The target, a DUF3718 domain-containing protein from Vibrio or possibly one domain of it, has the sequence: MGKIIISLLFLTNLSHANEMVNEYKKLSSDFIVEYIKGSDNAKEIALKQLDVDPSDSAALLRLSISLDDKQCKNIKNYYLELGSENEIQDISRAIIQRRCHFK

The starting binder, a nanobody, has the sequence: EVQLVESGGGLVQAGGSLRLSCAASGFTFDIPLMTWYRQAPGKEREWVAAISNDDTTVYADSVKGRFTISRDNSKNTVYLQMNSLKPEDTAVYYCNVLNFDSHRGGQQYWGQGTQVTVSS

In silico complex, binder last:
């Protein structure tokens, strides 16, 4: 009985994780296309990824390269105030702070 | 100084294959995005395929399933494998690199281009 329940939960978790991975990959692909087009949607995609994981180094980098002064709306302070885990996060946050003229 | 050199263009019959290379030098950090563009005579330049530093790839609808973008970081080189070529693929192909600069953000650089001609 417990063995069957554990196996069902395991299969359900694998399906959910696969859907989350596929969604992340689609957002990452969509970011590149929207960025090449010069679309404001590129920034919004990066923000979606940061809402899931505010420490996502790739999403911070995507945000940093997609900004101009008019695109600094909806950037949440906690994206910028988290502790640093690596150099990409540090550089990306510094670029965002400079581009958006944050104090 | 950032420099991009494309190579591998040429004349090929329809249905044939070519492999383009873009050798990049002078970069100071990991390249966030490398993009192949093409421009046919009398047409606007259009993007074809792109690859990001996390190996995410995207393709224009007109080349999906026929073209493959890849890179070799040890050589700072991006490749475009072009299979099942059609006369409509005739164009000058350009490499574009977005270089990450912590002071200025992304900076775009262009190569000189390589001619691809597909005969029927």
């Amino acid at each position: 009985m417990g063995k069957i329940i554990i196996s069902l939960l395991f299969l359900t978790n694998l399906s959910h994780a696969n859907e989350m991975v596929n969604e992340y990959k689609k957002l990452s692909s969509d970011f590149i296309v929207e960025y090449i087009k010069g679309s404001d949607n590129a920034k919004e995609i990066a923000l979606k990824q940061l809402d899931v994981d505010p420490s996502d180094s790739a999403a911070l980098l995507r945000l940093s390269i997609s900004l101009d002064d008019k695109q600094c709306k909806n950037i949440k302070n906690y994206y910028l105030e988290l502790g640093s885990e690596n150099e990409i996060q540090d550089i990306s946050r510094a670029i965002i702070q400079r581009r958006c003229h944050f104090k | 100084e950032v420099q991009l050199v494309e190579s591998g263009g040429g004349l090929v019959q329809a249905g044939g294959s070519l492999r383009l290379s873009c050798a990049a030098s002078g970069f100071t950090f990991d390249i966030p995005l490398m993009t192949w563009y093409r421009q046919a005579p009398g047409k606007e330049r259009e993007w074809v395929a792109a690859i990001s530093n996390d190996d995410t790839t995207v393709y224009a609808d007109s080349v999906k399933g026929r073209f493959t973008i890849s890179r070799d970081n040890s050589k700072n080189t991006v490749y475009l494998q072009m299979n099942s070529l059609k006369p409509e693929d005739t164009a000058v192909y350009y490499c574009n690199v977005l270089n990450f600069d912590s002071h200025r953000g992304g900076q775009q650089y262009w190569g000189q281009g390589t001619q691809v001609t597909v005969s029927s």

Residues are numbered sequentially along each chain, without an antibody scheme. All structures and binding outcomes here are computed, and none comes from an assay.

The site is largely helical. Its hydrophobic residues include Ile32, Val33, Tyr35 and Ile36 in one stretch and Leu61, Ile65, Ile91 and Ile95 nearby, accompanied by Arg62, Arg98 and Arg99. Initially, the binder's Leu33, Trp47, Thr56 and Val58 cover the first group, its Phe100 rests on the second, and its Asp54 pairs with target Arg62. Each candidate is compared with its parent, the best design so far, which stays in place unless bettered.

Were the binder to take on Thr56Ile + Gly105Tyr, the predicted result would be improved binding. In CDR2, Ile56 keeps threonine's contacts with target Ser28, Ser29 and Ile32 while offering more hydrophobic surface. In CDR3, where glycine only grazed target Ile95, Tyr105 lies against it and Arg99, hydrogen bonding to the latter. Either gain may offset the lost backbone hydrogen bond between binder His103 and target Arg98. This candidate becomes the parent.

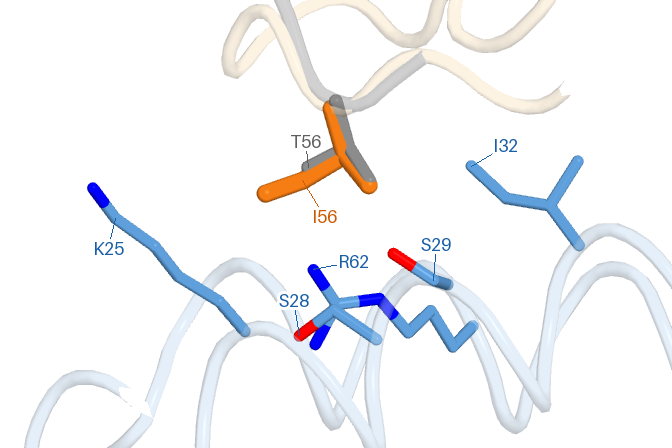
Thr56Ile near Ser28, Ser29 and Ile32, with the old side chain gray, the new one orange and target residues blue. The close-ups each come from a single predicted structure, whose polar contacts are dashed; some don't hold up in repeat predictions, and the text doesn't count them.

For Leu33Val + Ser52Thr, predicted affinity stays about as it is. The binder docks differently: position 33 in CDR1 leaves target Ile32 and Tyr35, and both new side chains meet target Ile95. One hydrophobic contact may be substituting for another, and the parent is retained.

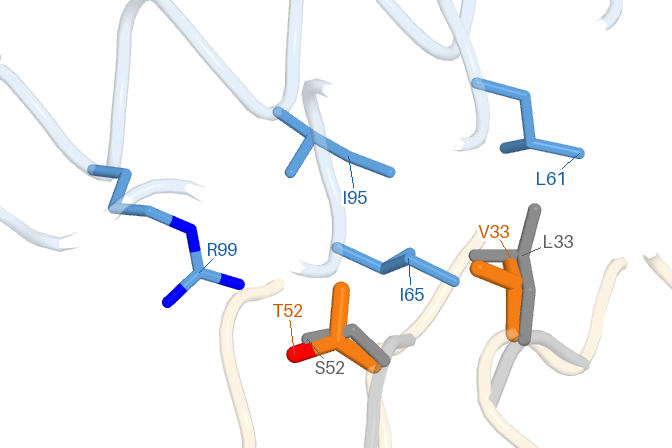
Leu33Val + Ser52Thr near target Ile95 and Arg99, with the old binder overlaid on the new pose.

The binder bearing Leu33Gln + Tyr105Ala is predicted to engage the target far less tightly than the parent does. The pose shifts, moving polar Gln33 onto target Ile95, while Ala105 loses the tyrosine's packing and hydrogen bond. Both substitutions remove hydrophobic surface, a plausible cost at this site.

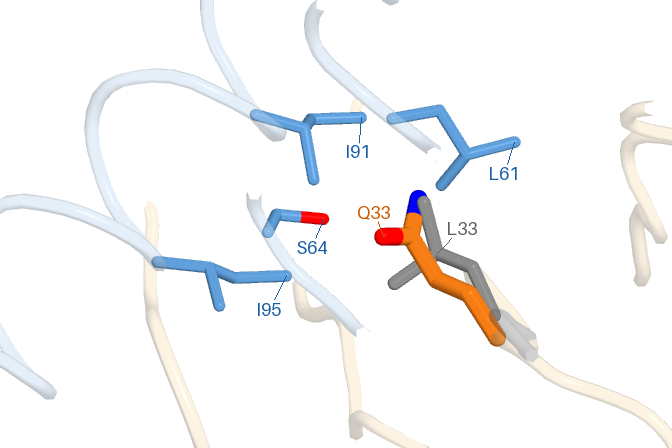
Leu33Gln near target Leu61, Ile91 and Ile95, with the old binder overlaid on the new pose.

With Leu33Phe + Ile56Arg + Asp101Glu in place, the binder greatly underperforms the parent in the prediction. In a new pose, Phe33 covers target Ile32, Val33 and Ile36. Arg56 gives up isoleucine's packing for a hydrogen bond to target Ser29 and a salt bridge to target Asp30, but approaches the like-charged Lys26. Binder position 101 makes no lasting contact either way.

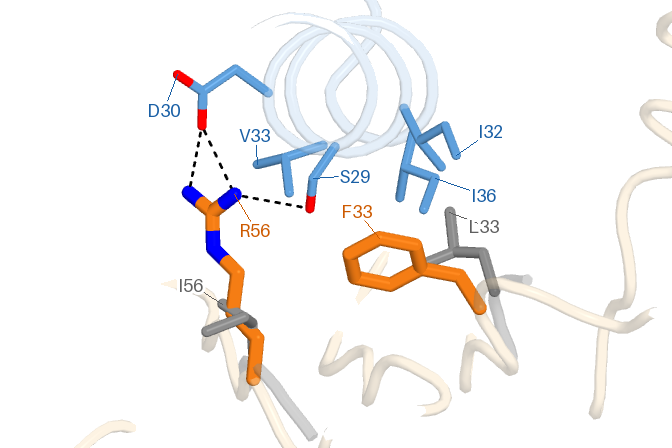
Ile56Arg and Leu33Phe near target Ser29, Asp30 and Ile32, with the old binder overlaid on the new pose.

If Leu33Val + Asp54Asn is engineered into the binder, the target is expected to find it a much looser partner. Neutral Asn54 loses the salt bridge to target Arg62, and the reoriented binder places Val33 on target Leu61. Since Val33 was tolerated alongside Thr52, the missing charge is the likelier cause.

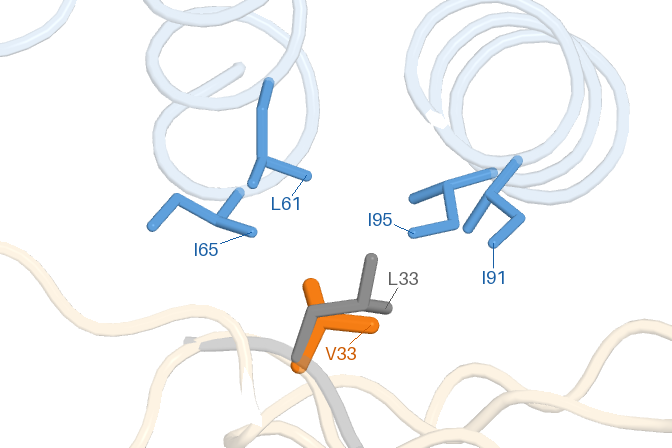
Leu33Val near target Leu61 and Ile65, with the old binder overlaid on the new pose.

Should Asn53Leu + Asp54Arg be made, predicted recognition deteriorates sharply. No reliable pose emerges. In the parent, Asn53 only brushes target Leu61 and Ile88, whereas Asp54 pairs with target Arg62, so reversing its charge could turn attraction into repulsion.

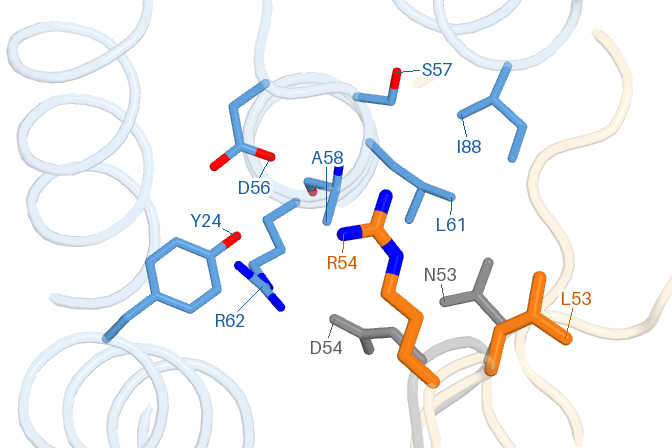
Asp54Arg and Asn53Leu overlaid on the parent's pose, near target Leu61, Arg62 and Ile88.

Were the binder to acquire Val58Tyr + Asp101Val, the computed result would be a loss of binding. Binder Val58 sat against target Ser29, Ile32 and Val33; in a different pose, Tyr58 meets target Ile95, Arg98 and Arg99, and the formerly unengaged position 101 reaches target Ser29. The ring may be too large for valine's place.

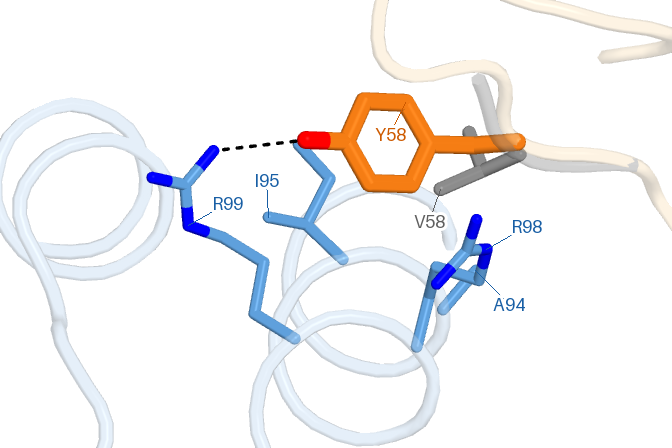
Val58Tyr near target Ile95, Arg98 and Arg99, with the old binder overlaid on the new pose.

For Phe29Val + Leu98Phe, predicted affinity falls steeply. Binder Val29 keeps target Ile91 but loses Glu87, and binder Phe98 keeps target Tyr35 but loses Ile65. The hydrogen bond from binder Tyr105 also disappears. These modest changes do not readily explain so large a drop.

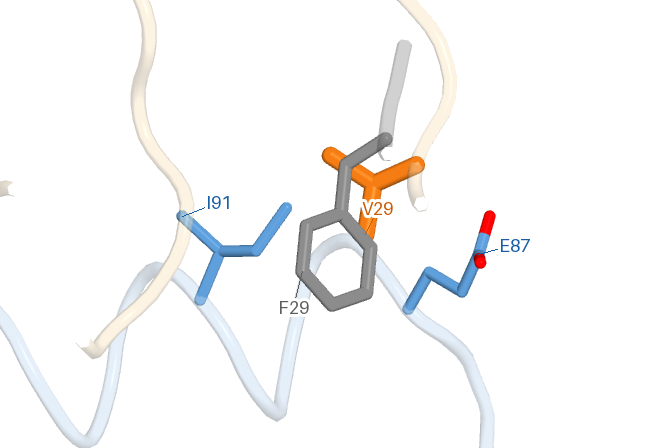
Phe29Val beside target Glu87 and Ile91.

The binder bearing Pro32Ala + Leu33Ala engages the target much less tightly than the parent in the model. Proline touched target Leu61, and leucine touched target Ile32 and Tyr35, but neither alanine holds a contact. Methyl groups are probably too short here, and new contacts from binder Ile31 and Leu98 do not compensate.

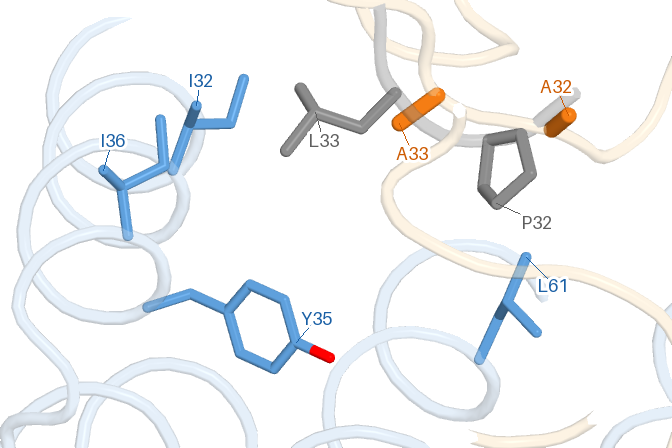
Leu33Ala and Pro32Ala near target Ile32, Tyr35 and Leu61.

With Ile56His + Ser102Trp in place, the binder is predicted to fall far behind the parent. Its placement becomes uncertain. A polar ring replaces the isoleucine on target Ile32, and a bulky one replaces the serine whose backbone bonded to target Arg98; either could disturb the fit.

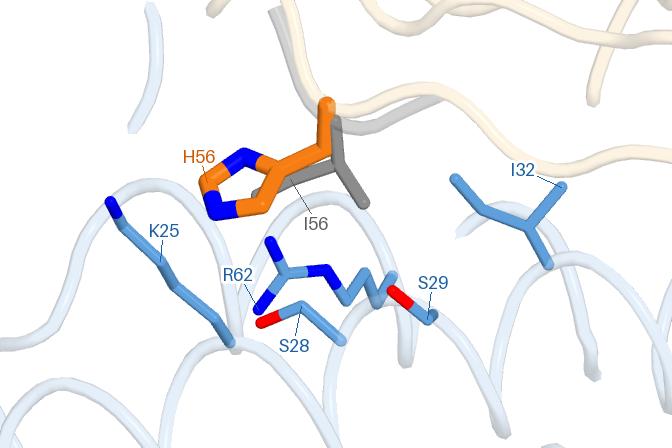
Ile56His overlaid on the parent's pose, near target Ser28, Ser29 and Ile32.

If Leu33Val + Ser102Pro is introduced, the target is predicted to find the binder a far looser partner. The model settles on no dependable pose. Valine shortens the side chain facing target Tyr35 but was tolerated once, so suspicion leans toward proline, which could distort the CDR3 backbone where it bonded to target Arg98.

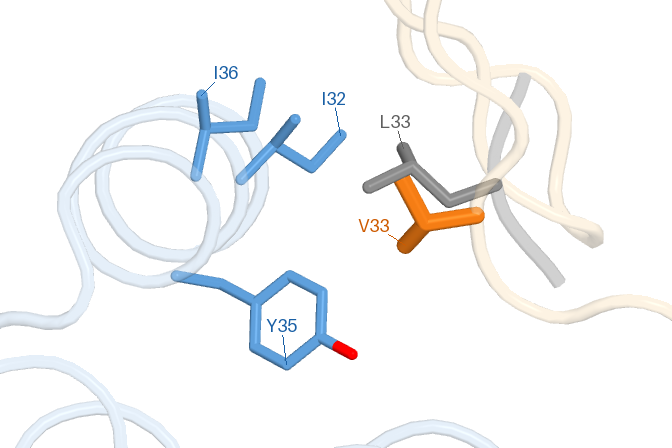
Leu33Val near target Ile32, Tyr35 and Ile36.

Should Asn53Phe + Arg104Pro be made, predicted recognition improves. Phe53 turns a marginal contact into packing against target Ala58, Leu61 and Ile88. Pro104 lies against target Arg98 and Arg99, with a backbone hydrogen bond to the latter, where arginine had no stable contact. Added hydrophobic contact and removal of a positive charge may both help, although binder Phe29 and Leu98 lose contacts. This candidate becomes the parent.

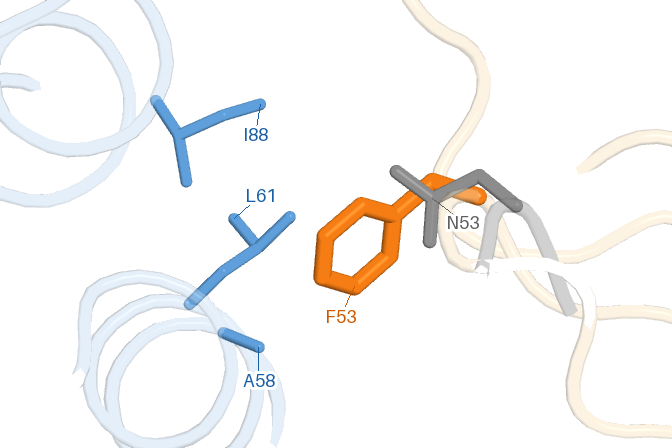
Asn53Phe beside target Ala58, Leu61 and Ile88.

Were the binder to take on Pro32Gly + Thr35Arg + Phe100Met, the predicted result would be a large loss of binding. No credible pose remains. In the parent, Pro32 and Phe100 both touch target Ile65, and Thr35 skims target Ile36. Greater flexibility, a lost aromatic ring and a charge beside hydrophobic surface are all possible causes.

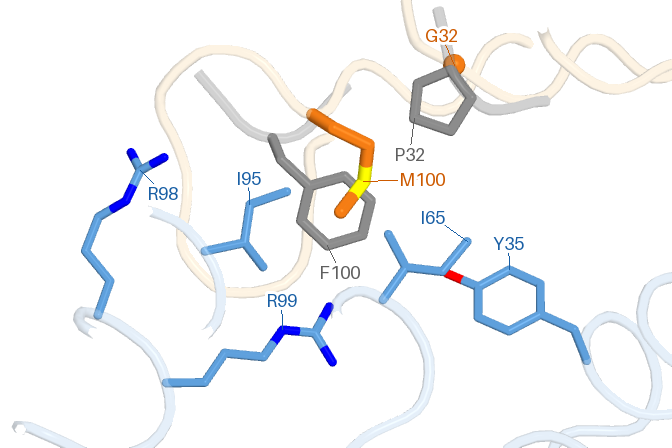
Phe100Met and Pro32Gly near target Tyr35, Ile65 and Ile95.

For Ser52Ala + Phe53Val + Val58Ala, predicted affinity rises. All three CDR2 side chains shrink: Ala52 nearly leaves target Ile32, Val53 trades the phenylalanine's contacts for target Ile91, and binder Ala58 keeps only target Ile32. Meanwhile, binder Phe29, Pro32 and Ile56 gain target Arg98, Ile95 and Lys25, respectively, though binder Pro104 and Tyr105 leave Arg99. Reduced bulk may let the whole surface settle better. This candidate becomes the parent.

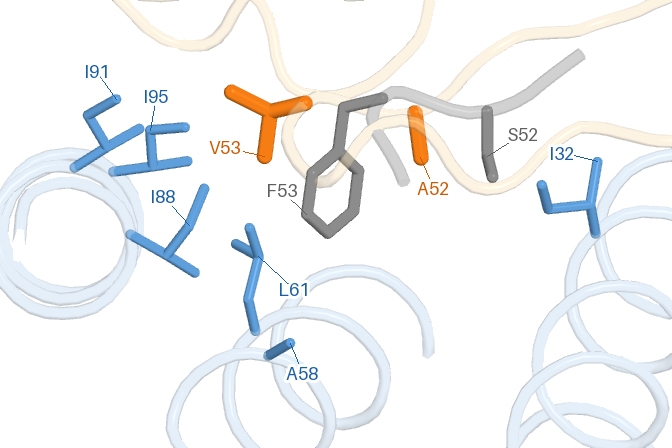
Phe53Val and Ser52Ala near target Ile32, Leu61 and Ile91.

The binder bearing Asp54Gln + Ile56Phe is expected to engage the target far less tightly than the parent does. Gln54 loses the salt bridge to target Arg62, and Phe56 slides off target Ile32 toward Tyr24. The pose shifts and several CDR1 contacts vanish, suggesting that one or both original residues help position the binder.

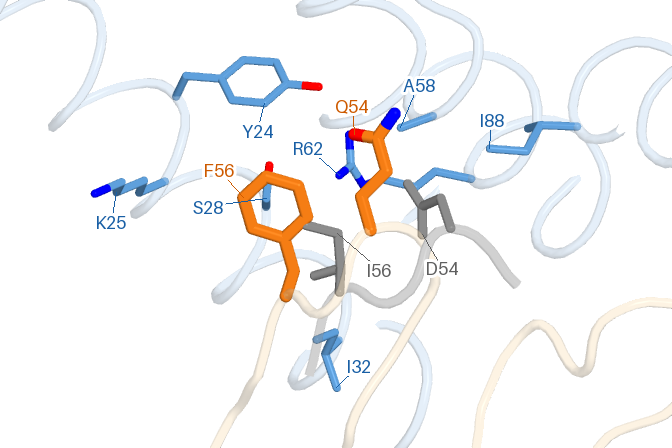
Ile56Phe and Asp54Gln near target Tyr24, Ile32 and Arg62.

With Pro32Met + Ala58Thr in place, the binder underperforms the parent in the calculation. Met32 exchanges target Ile95 for Leu61 and Ile91, while Thr58 adds target Val33 and a hydrogen bond to Ser29. However, binder Phe29, Leu33 and Val53 each lose a contact, so the larger side chains may gain locally at their neighbours' expense.

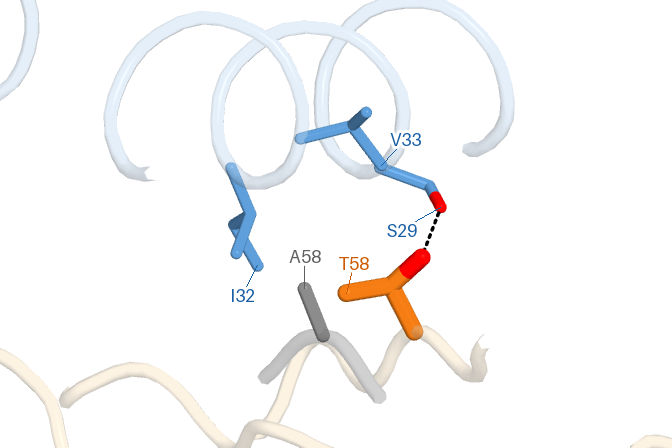
Ala58Thr beside target Ser29, Ile32 and Val33.

If Leu33Ile + Ile56Trp is engineered in, the target is expected to find the binder a much looser partner. The pose cannot be assigned with confidence. Both original residues rested on target Ile32, where altered branching or a large indole could spoil the packing.

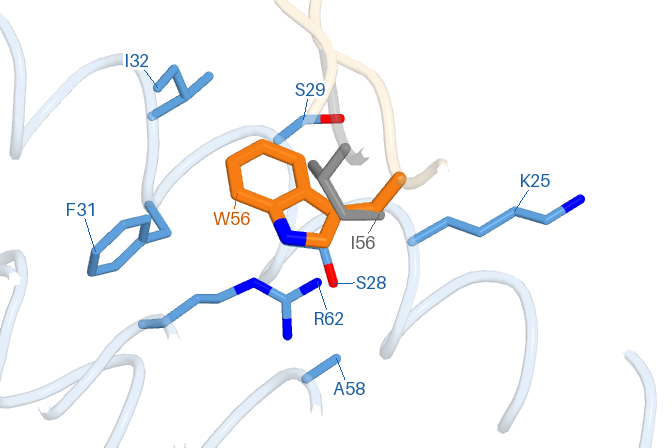
Ile56Trp near target Lys25, Ser28, Ser29 and Ile32.

Should Phe29Ser + Phe100Leu + Pro104Leu be made, predicted recognition deteriorates. Binder Ser29 loses target Arg98, and Leu104 loses target His101. Leu100 keeps target Ile95 and gains Ile91 but leaves Ile65 and Arg99. Removing three rings plausibly costs both packing and rigidity.

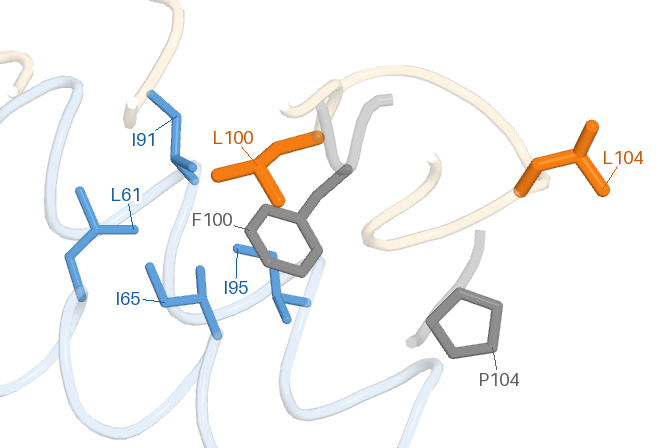
Phe100Leu and Pro104Leu near target Ile65, Ile91 and Ile95, with the old binder overlaid on the new pose.

Were the binder to adopt Ile56Leu + Phe100Met, the predicted loss of binding would be large. No trustworthy pose is found. Both substitutions remain hydrophobic, so shape may matter where Ile56 met target Ile32 and Phe100 spanned target Ile65, Ile95 and Arg99.

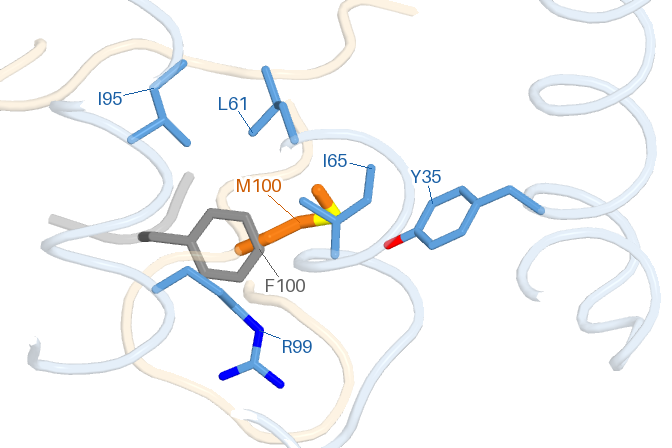
Phe100Met overlaid on the parent's pose, near target Ile65, Ile95 and Arg99.

The best design overall carries Ser52Ala + Asn53Val + Thr56Ile + Val58Ala + Arg104Pro + Gly105Tyr. It is predicted to bind far better than the starting nanobody, through a confidently modelled interface.

Its sequence is: EVQLVESGGGLVQAGGSLRLSCAASGFTFDIPLMTWYRQAPGKEREWVAAIAVDDITAYADSVKGRFTISRDNSKNTVYLQMNSLKPEDTAVYYCNVLNFDSHPYGQQYWGQGTQVTVSS

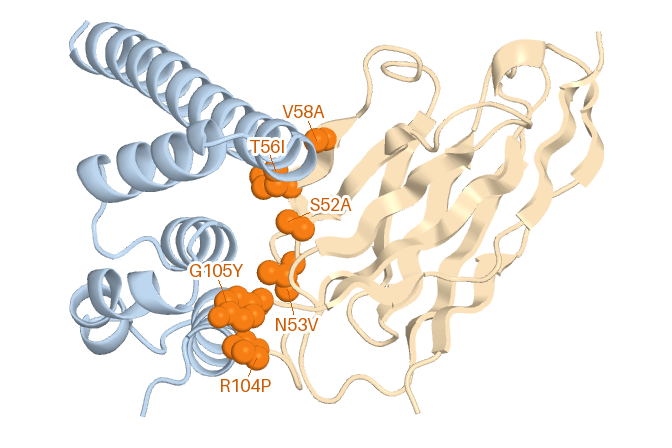
The final complex, with the target pale blue, the binder pale orange and side chains that differ from the start as orange spheres.

The predictions favor closely fitted hydrophobic side chains supported by a salt bridge. Binder Leu33, Trp47 and Ile56 cover the target helix around Ile32, binder Pro32 and Phe100 meet target Ile95, and the negative charge of binder Asp54 complements target Arg62. The best combination has small residues at binder positions 52, 53 and 58, with Pro104 and Tyr105 in CDR3. The predictions disfavor removing the charge at 54, placing rings or arginine at 56, replacing the aromatic ring at 100, and truncating both 32 and 33. Because every candidate combines substitutions, these preferences remain inferences rather than isolated effects.